Researcher: The target is a transamidase GatB domain protein, possibly just one domain of it: MTIKERLNNDIKEAMRAKEKELLTTLRLITAAVKQVEVDERIEVDDERMLVILDKMSKQRKESIAQYEKANRDDLVAQEQFELDVLKNYLPEPLSAVEIEKMINTAITETGATKMADMGKVMALLKPNLQGRADMAQVSALIKAKLN

The starting binder is a nanobody: EVQLVESGGGLVQAGGSLRLFCAASGFNFKFYAMAWLRQAPGKRREWVADISSFGSTKYADSVKDRFTISRDNAKNTVSLQMNSLKPEDTAIYFCARLPANYIRYGNIIPEDNTYWGQGTQVTVSS

Predicted starting complex, target first:
């Protein structure tokens, strides 16, 4: 079952159970998916879905940090609920040890020795890391290993 | 039509163990934080433990290291493993679904949009 199919089933269930807050959040996800499909003229598959969900999750984390600074606990709680819903569609996060092992393997398999090789390393890693790791942190770790 | 049905309560001697279960229906269980509350005779209902939709747990200080909350999203159940029970743990235990955007202040859970069941009695004899 694809992530899109799971999302649609969860929407139907939320409608039947009249779960307003959950339904609103699930519909934010479908709206984001539809926007990507229109803008890029594609049909979103699971790989692209993980990119969308990861971006939405990062936006919620940033909002939480801002609302915490403003002492708006009510808005933090709302954003945290949305973040938790998004996480339901993401795979389990990888540990730091697993991420480092995958980085080392990718560097070896690509033969990467310098920063010009970064794109090749990232391209090999992205399908297996998307939605399971912070790709900015992964990029920083690769940079450290390549000089 | 949120329904929460607690079970597994009973009489147990101090130092013993019990496992409570909560069967949930009428809502999309996997998206909600769940909690165990308890109410001793003549006292206010108090928070015992909660678990987020993805498994993150928190415990009241009085039960930390003795109680374990867990959930099974495939079976729509929440459980509470209670070890090293004390007479002070005697109470009616309630399973609760927390609001979508709840804020917990200390050991108080807001009553608005919190649902709980009928409870199950736990009695710990000395």
């Amino acid at each position: 079952m694809t992530i899109k199919e799971r999302l649609n089933n969860d929407i139907k269930e939320a409608m039947r159970a009249k779960e307003k807050e959950l339904l609103t959040t699930l519909r934010l996800i479908t709206a984001a998916v539809k926007q990507v499909e229109v803008d890029e003229r594609i049909e979103v598959d699971d790989e692209r879905m993980l990119v969308i969900l990861d971006k939405m999750s990062k936006q919620r984390k940033e909002s939480i940090a801002q609302y915490e600074k403003a002492n708006r606990d009510d808005l933090v709680a709302q954003e945290q609920f949305e973040l938790d819903v998004l996480k339901n569609y993401l795979p389990e996060p990888l540990s730091a040890v697993e991420i480092e092992k995958m980085i080392n393997t990718a560097i070896t398999e690509t033969g990467a020795t310098k920063m010009a090789d970064m794109g090749k390393v990232m391209a090999l890693l992205k399908p297996n890391l998307q939605g399971r790791a912070d790709m900015a942190q992964v990029s920083a770790l690769i940079k450290a290993k390549l000089n | 039509e949120v329904q929460l049905v607690e079970s597994g309560g009973g009489l147990v001697q101090a130092g013993g163990s019990l496992r409570l279960f909560c069967a949930a229906s009428g809502f999309n269980f996997k998206f909600y934080a769940m909690a165990w509350l308890r109410q001793a005779p003549g006292k206010r209902r108090e928070w015992v433990a909660d678990i987020s939709s993805f498994g993150s747990t928190k415990y009241a200080d009085s039960v930390k290291d003795r109680f374990t909350i867990s959930r099974d999203n495939a079976k729509n159940t929440v459980s509470l493993q209670m070890n090293s029970l004390k007479p002070e743990d005697t109470a009616i235990y309630f399973c609760a679904r927390l609001p979508a955007n709840y804020i917990r202040y200390g050991n108080i859970i807001p009553e608005d949009n919190t649902y709980w069941g009928q409870g199950t009695q736990v009695t710990v004899s000395s």

Where do they meet?

Modeller: On a mostly helical, acid-rich surface. In the binder's CDR1, F31 sits among target D10, L22, V85, N88 and Y89, while K30 forms a salt bridge with target D10. CDR2 lies against target D84 and K87, and CDR3 reaches target E21, A77 and F81. Numbering is sequential along each chain, not by an antibody scheme. All the complexes are models, and every binding outcome is a prediction rather than a measurement.

Researcher: Up, down or flat: how does the binder edit G26→E affect binding?

Modeller: Flat, by prediction. Glycine and glutamate alike only graze target A17, suggesting that this CDR1 position is peripheral. Binder I103 loses its contact with target A77. The starting sequence remains the best design so far.

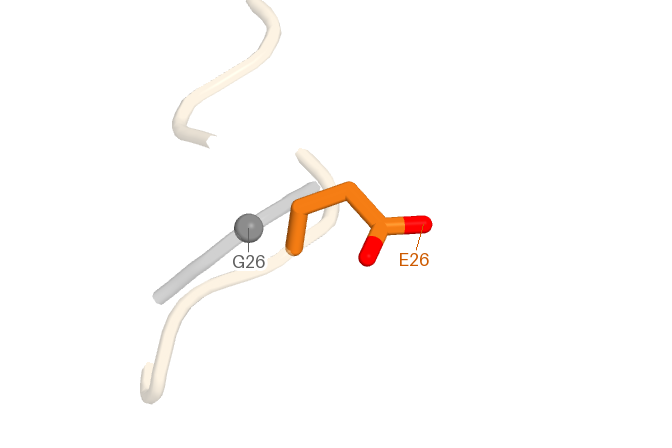
G26→E, with no target residue near enough to draw; close-ups show the old side chain in gray, the new in orange and target residues in blue. These views use one predicted model apiece and draw its polar contacts as dashes; the text counts only contacts that most of the models share.

Researcher: True or false: F54→H strengthens binding.

Modeller: True, predicted binding improves. In CDR2, phenylalanine rests against target D84 and K87. Histidine keeps both contacts, adds target N88 and hydrogen-bonds to the D84 backbone, so a smaller, polar ring may suit this polar patch. Elsewhere, binder K30 gains packing against target N88, while binder I103 loses target A77. The edit is kept.

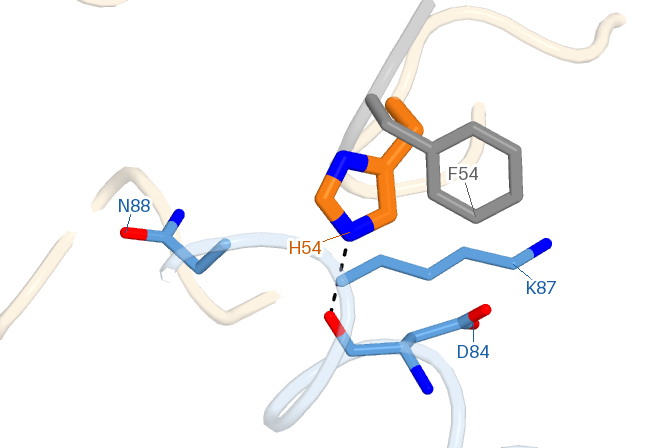
F54→H beside target D84, K87 and N88.

Researcher: Is adding A100→W likely to gain or lose affinity?

Modeller: It is predicted to gain. This CDR3 alanine touches target E21 and F81, and tryptophan extends to Q78 as well. Its broad ring probably covers surface that a methyl group cannot. Binder I103 now meets target V76, A77 and Q80, though binder K30 gives up its packing against target N88. This mutant becomes the best design so far.

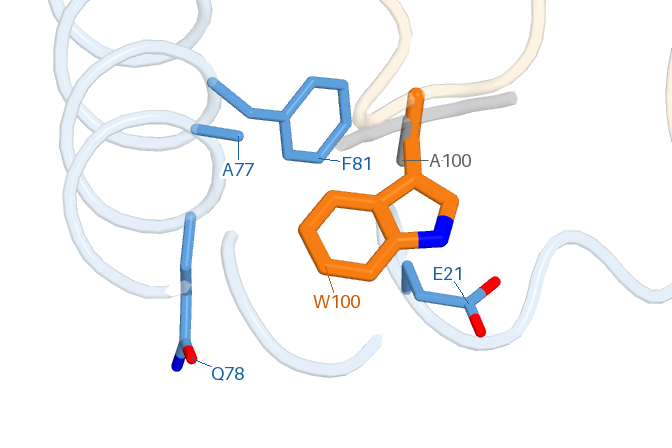
A100→W with target E21, A77, Q78 and F81.

Researcher: Should N28→S, H54→V and N113→G go into the affinity-maturation round together?

Modeller: Yes, they boost modelled binding. In CDR1, serine 28 gives up asparagine's packing against target E13, E19 and L22, but keeps the backbone hydrogen bond to E19 and adds one from its hydroxyl. Valine 54 retains target D84 and K87, losing histidine's hydrogen bond and N88 contact. Position 113, in CDR3, has no steady contact either way. No single edit can take the credit, and all three carry forward.

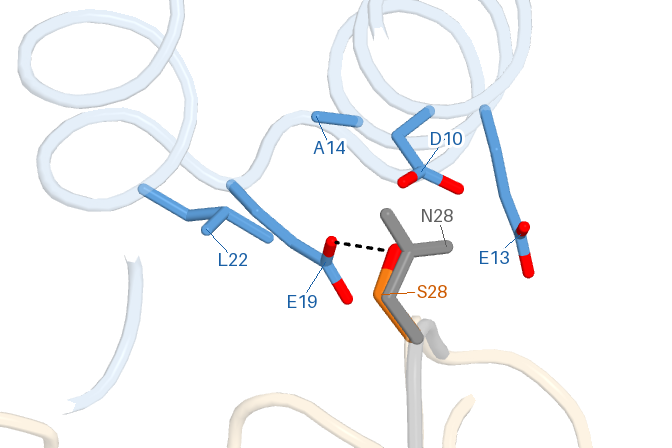
N28→S with target D10, E13, A14, E19 and L22.

Researcher: Up, down or flat for F31→E?

Modeller: Sharply down in the prediction. Phenylalanine nestles against target L22, V85 and Y89, alongside D10 and N88, whereas the mutant cannot be placed reliably. Glutamate would probably put a charge into a largely hydrophobic pocket, next to an acid. F31 stays.

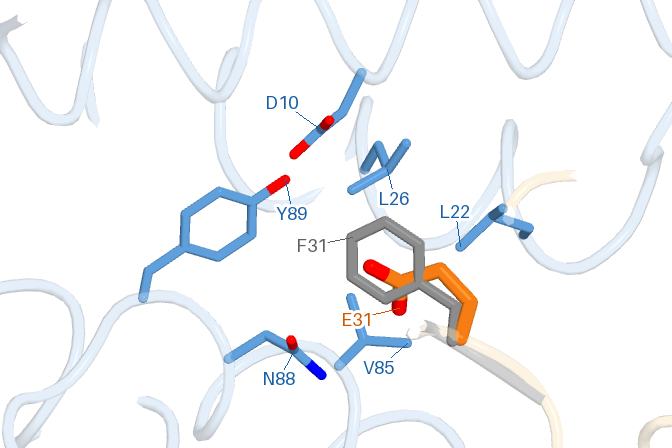
F31→E laid onto the earlier pose, with target D10, L22, L26, V85, N88 and Y89.

Researcher: True or false: S28→N, W100→P and I103→P together strengthen binding.

Modeller: False, computed binding gets much weaker. Asparagine 28 trades the hydrogen bonds to target E19 for one to the D10 backbone, and lies against E19 and L22. Proline 100 keeps target E21 and F81 but loses Q78. Proline 103 keeps target A77 but loses V76 and Q80. The prolines may also distort CDR3. None of these edits is kept.

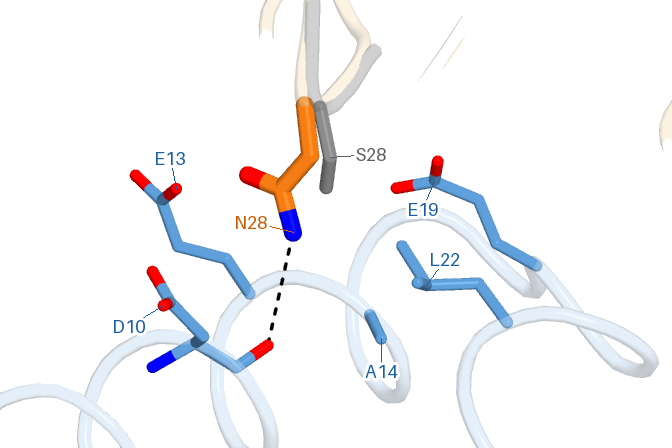
S28→N with target D10, E13, A14, E19 and L22.

Researcher: Is the mutant with S28→N, W100→P and I103→V likely to gain or lose affinity?

Modeller: It is expected to lose affinity against the best design so far, so it is set aside. Asparagine 28 holds only the backbone hydrogen bond to target E19, and proline 100 again loses target Q78. Valine 103 touches target D73 instead of V76, A77 and Q80. Binder K30 is no longer near the like-charged target R6, but that evidently does not compensate. This mutant differs from the previous one only at 103 and falls less, suggesting that proline costs more there than valine.

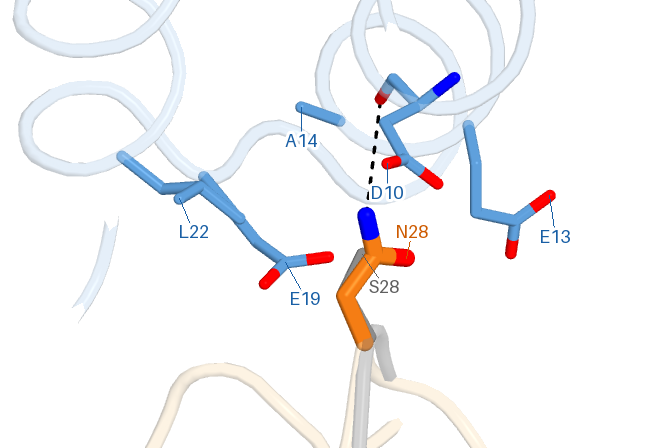
S28→N in this mutant, near target D10, E13, A14, E19 and L22.

Researcher: Should S53→D go into the maturation round?

Modeller: No, it badly undermines predicted binding. This CDR2 serine only brushes target D84 and N88, and with aspartate no dependable complex emerges. Extra bulk may be the trouble, perhaps compounded by repulsion from D84.

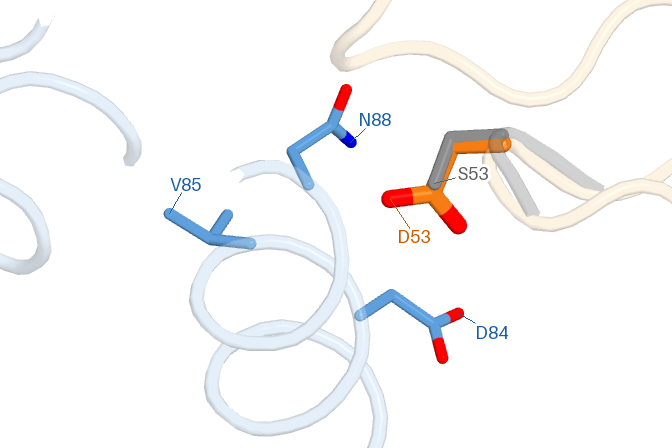
S53→D laid onto the earlier pose, with target D84, V85 and N88.

Researcher: Up, down or flat for S28→R, Y32→V and R104→D combined?

Modeller: Far down, as modelled, so they are dropped. Beforehand, binder S28 and Y32 both engage target E19, and binder R104 in CDR3 lies against target D74. The mutant has no trustworthy placement. Crowding near E19 and an acid facing D74 are plausible causes, but this mutant cannot separate them.

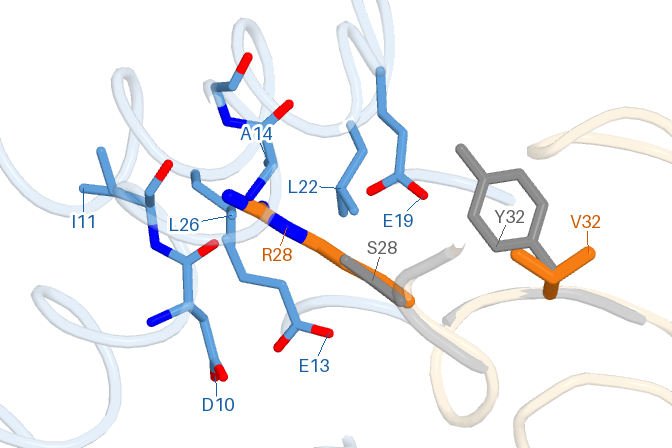
S28→R and Y32→V laid onto the earlier pose, with target residues including E13, E19 and L22.

Researcher: True or false: K30→R, F31→R and R104→H strengthen binding.

Modeller: False, predicted binding is much weaker. The original residues supply the salt bridge to target D10, the ring in the pocket and the contact with target D74. The new complex is too uncertain to read contacts from. Losing phenylalanine is a reasonable suspect, given F31→E, though the other edits may contribute. The best design so far stands.

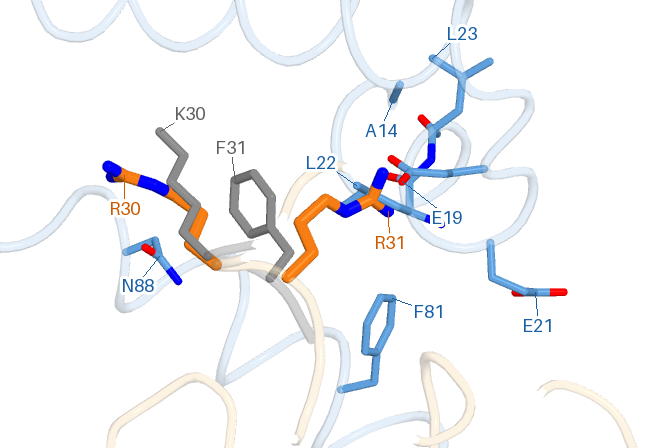
F31→R and K30→R laid onto the earlier pose, with target residues including E19, L22, F81 and N88.

Researcher: Is S53→T likely to gain or lose affinity?

Modeller: A large loss is predicted. Serine skims target D84 and N88, while threonine skims only D84. The binder shifts, and its V54 comes away from target D84. Threonine adds just a methyl group, which suggests there is very little room here. Serine stays.

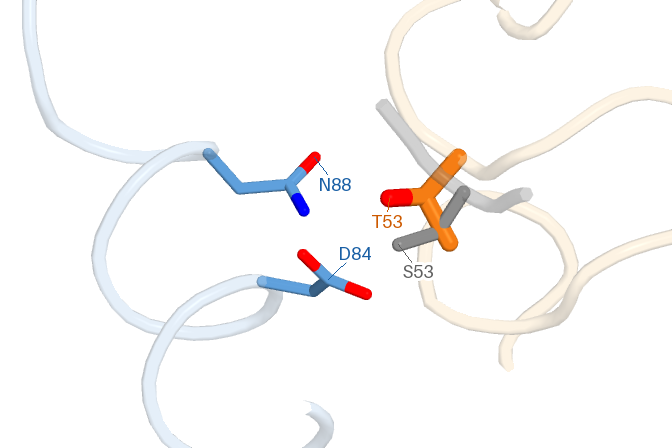
S53→T beside target D84 and N88.

Researcher: Does S53→R belong in the maturation round?

Modeller: No, computed binding falls steeply. Serine's light contacts give way to a complex with no reliable arrangement, although arginine could in principle pair with target D84. Acidic, neutral and basic replacements all fare badly, so size or loop shape probably matters more than charge.

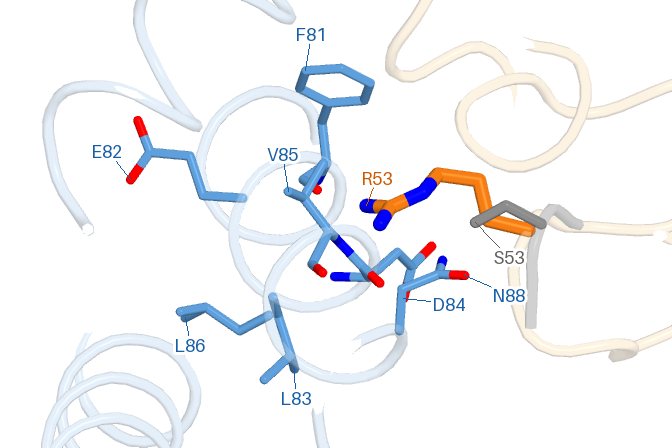
S53→R laid onto the earlier pose, with target residues including F81, D84, V85 and N88.

Researcher: Up, down or flat for R97→F?

Modeller: Down by a wide margin, in the prediction. This CDR3 arginine hardly reaches target E19, yet the mutant cannot be positioned with confidence. The contacts do not explain that. Arginine might support the loop or complement the acidic surface, and it is retained.

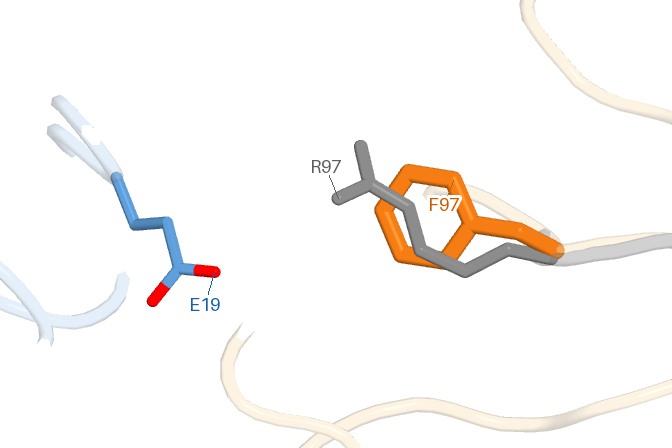
R97→F laid onto the earlier pose, with target E19.

Researcher: True or false: S28→R alone strengthens binding.

Modeller: False, modelled binding is far weaker. Serine hydrogen-bonds to target E19, whereas arginine yields no credible placement, probably because it is too long for the space. The edit is dropped. It could account for the earlier loss with Y32→V and R104→D, though that does not show those two to be harmless.

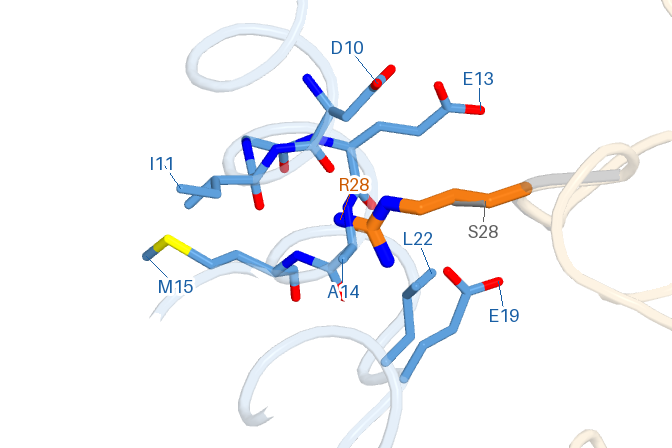
S28→R laid onto the earlier pose, with target residues including D10, E13, A14, E19 and L22.

Researcher: Is I103→L likely to gain or lose affinity?

Modeller: Likely neither, as predicted affinity holds. Leucine keeps target A77 and Q80 and loses V76, so a similar hydrophobic side chain seems to serve about as well. Isoleucine stays.

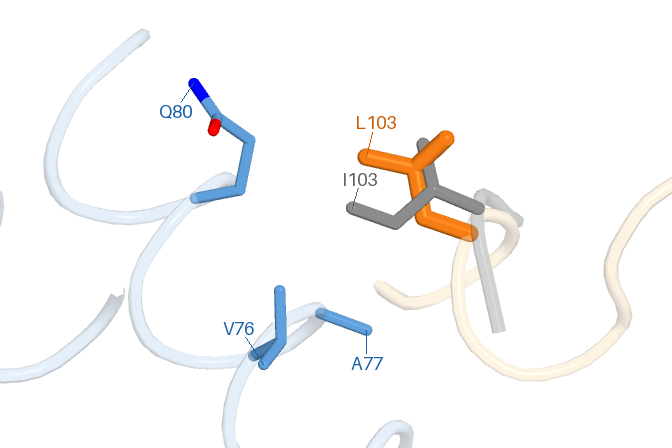
I103→L with target V76, A77 and Q80.

Researcher: Which design is best overall?

Modeller: The one carrying N28→S, F54→V, A100→W and N113→G. It is predicted to bind far better than the start, with a confidently modelled interface: EVQLVESGGGLVQAGGSLRLFCAASGFSFKFYAMAWLRQAPGKRREWVADISSVGSTKYADSVKDRFTISRDNAKNTVSLQMNSLKPEDTAIYFCARLPWNYIRYGNIIPEDGTYWGQGTQVTVSS

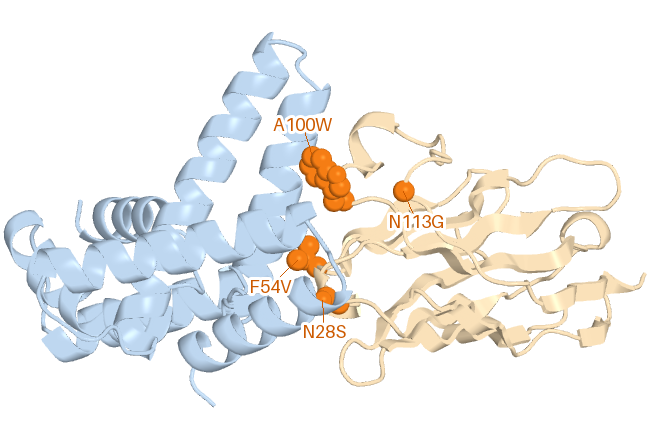
The final complex, with the target pale blue, the binder pale orange and side chains that differ from the start as orange spheres.

Researcher: What does this target want from a binder?

Modeller: In CDR1, the predictions favor phenylalanine at 31 against target L22, V85 and Y89, and a small hydrogen-bonding residue at 28 beside target E19. Binder K30 pairs with target D10, though no mutant isolates its value. In CDR3, they favor a large aromatic at 100 over target E21, Q78 and F81, and isoleucine or leucine at 103 against target A77 and Q80. In CDR2, they favor serine at 53, with histidine or, alongside other edits, valine at 54 against target D84 and K87.

They argue against charge at 31, larger residues at 53, replacing R97 with phenylalanine, and the combinations that put proline into CDR3. Acidic as the surface is, arginine at 28 or 53 sharply lowers predicted binding, so fit appears to come before charge.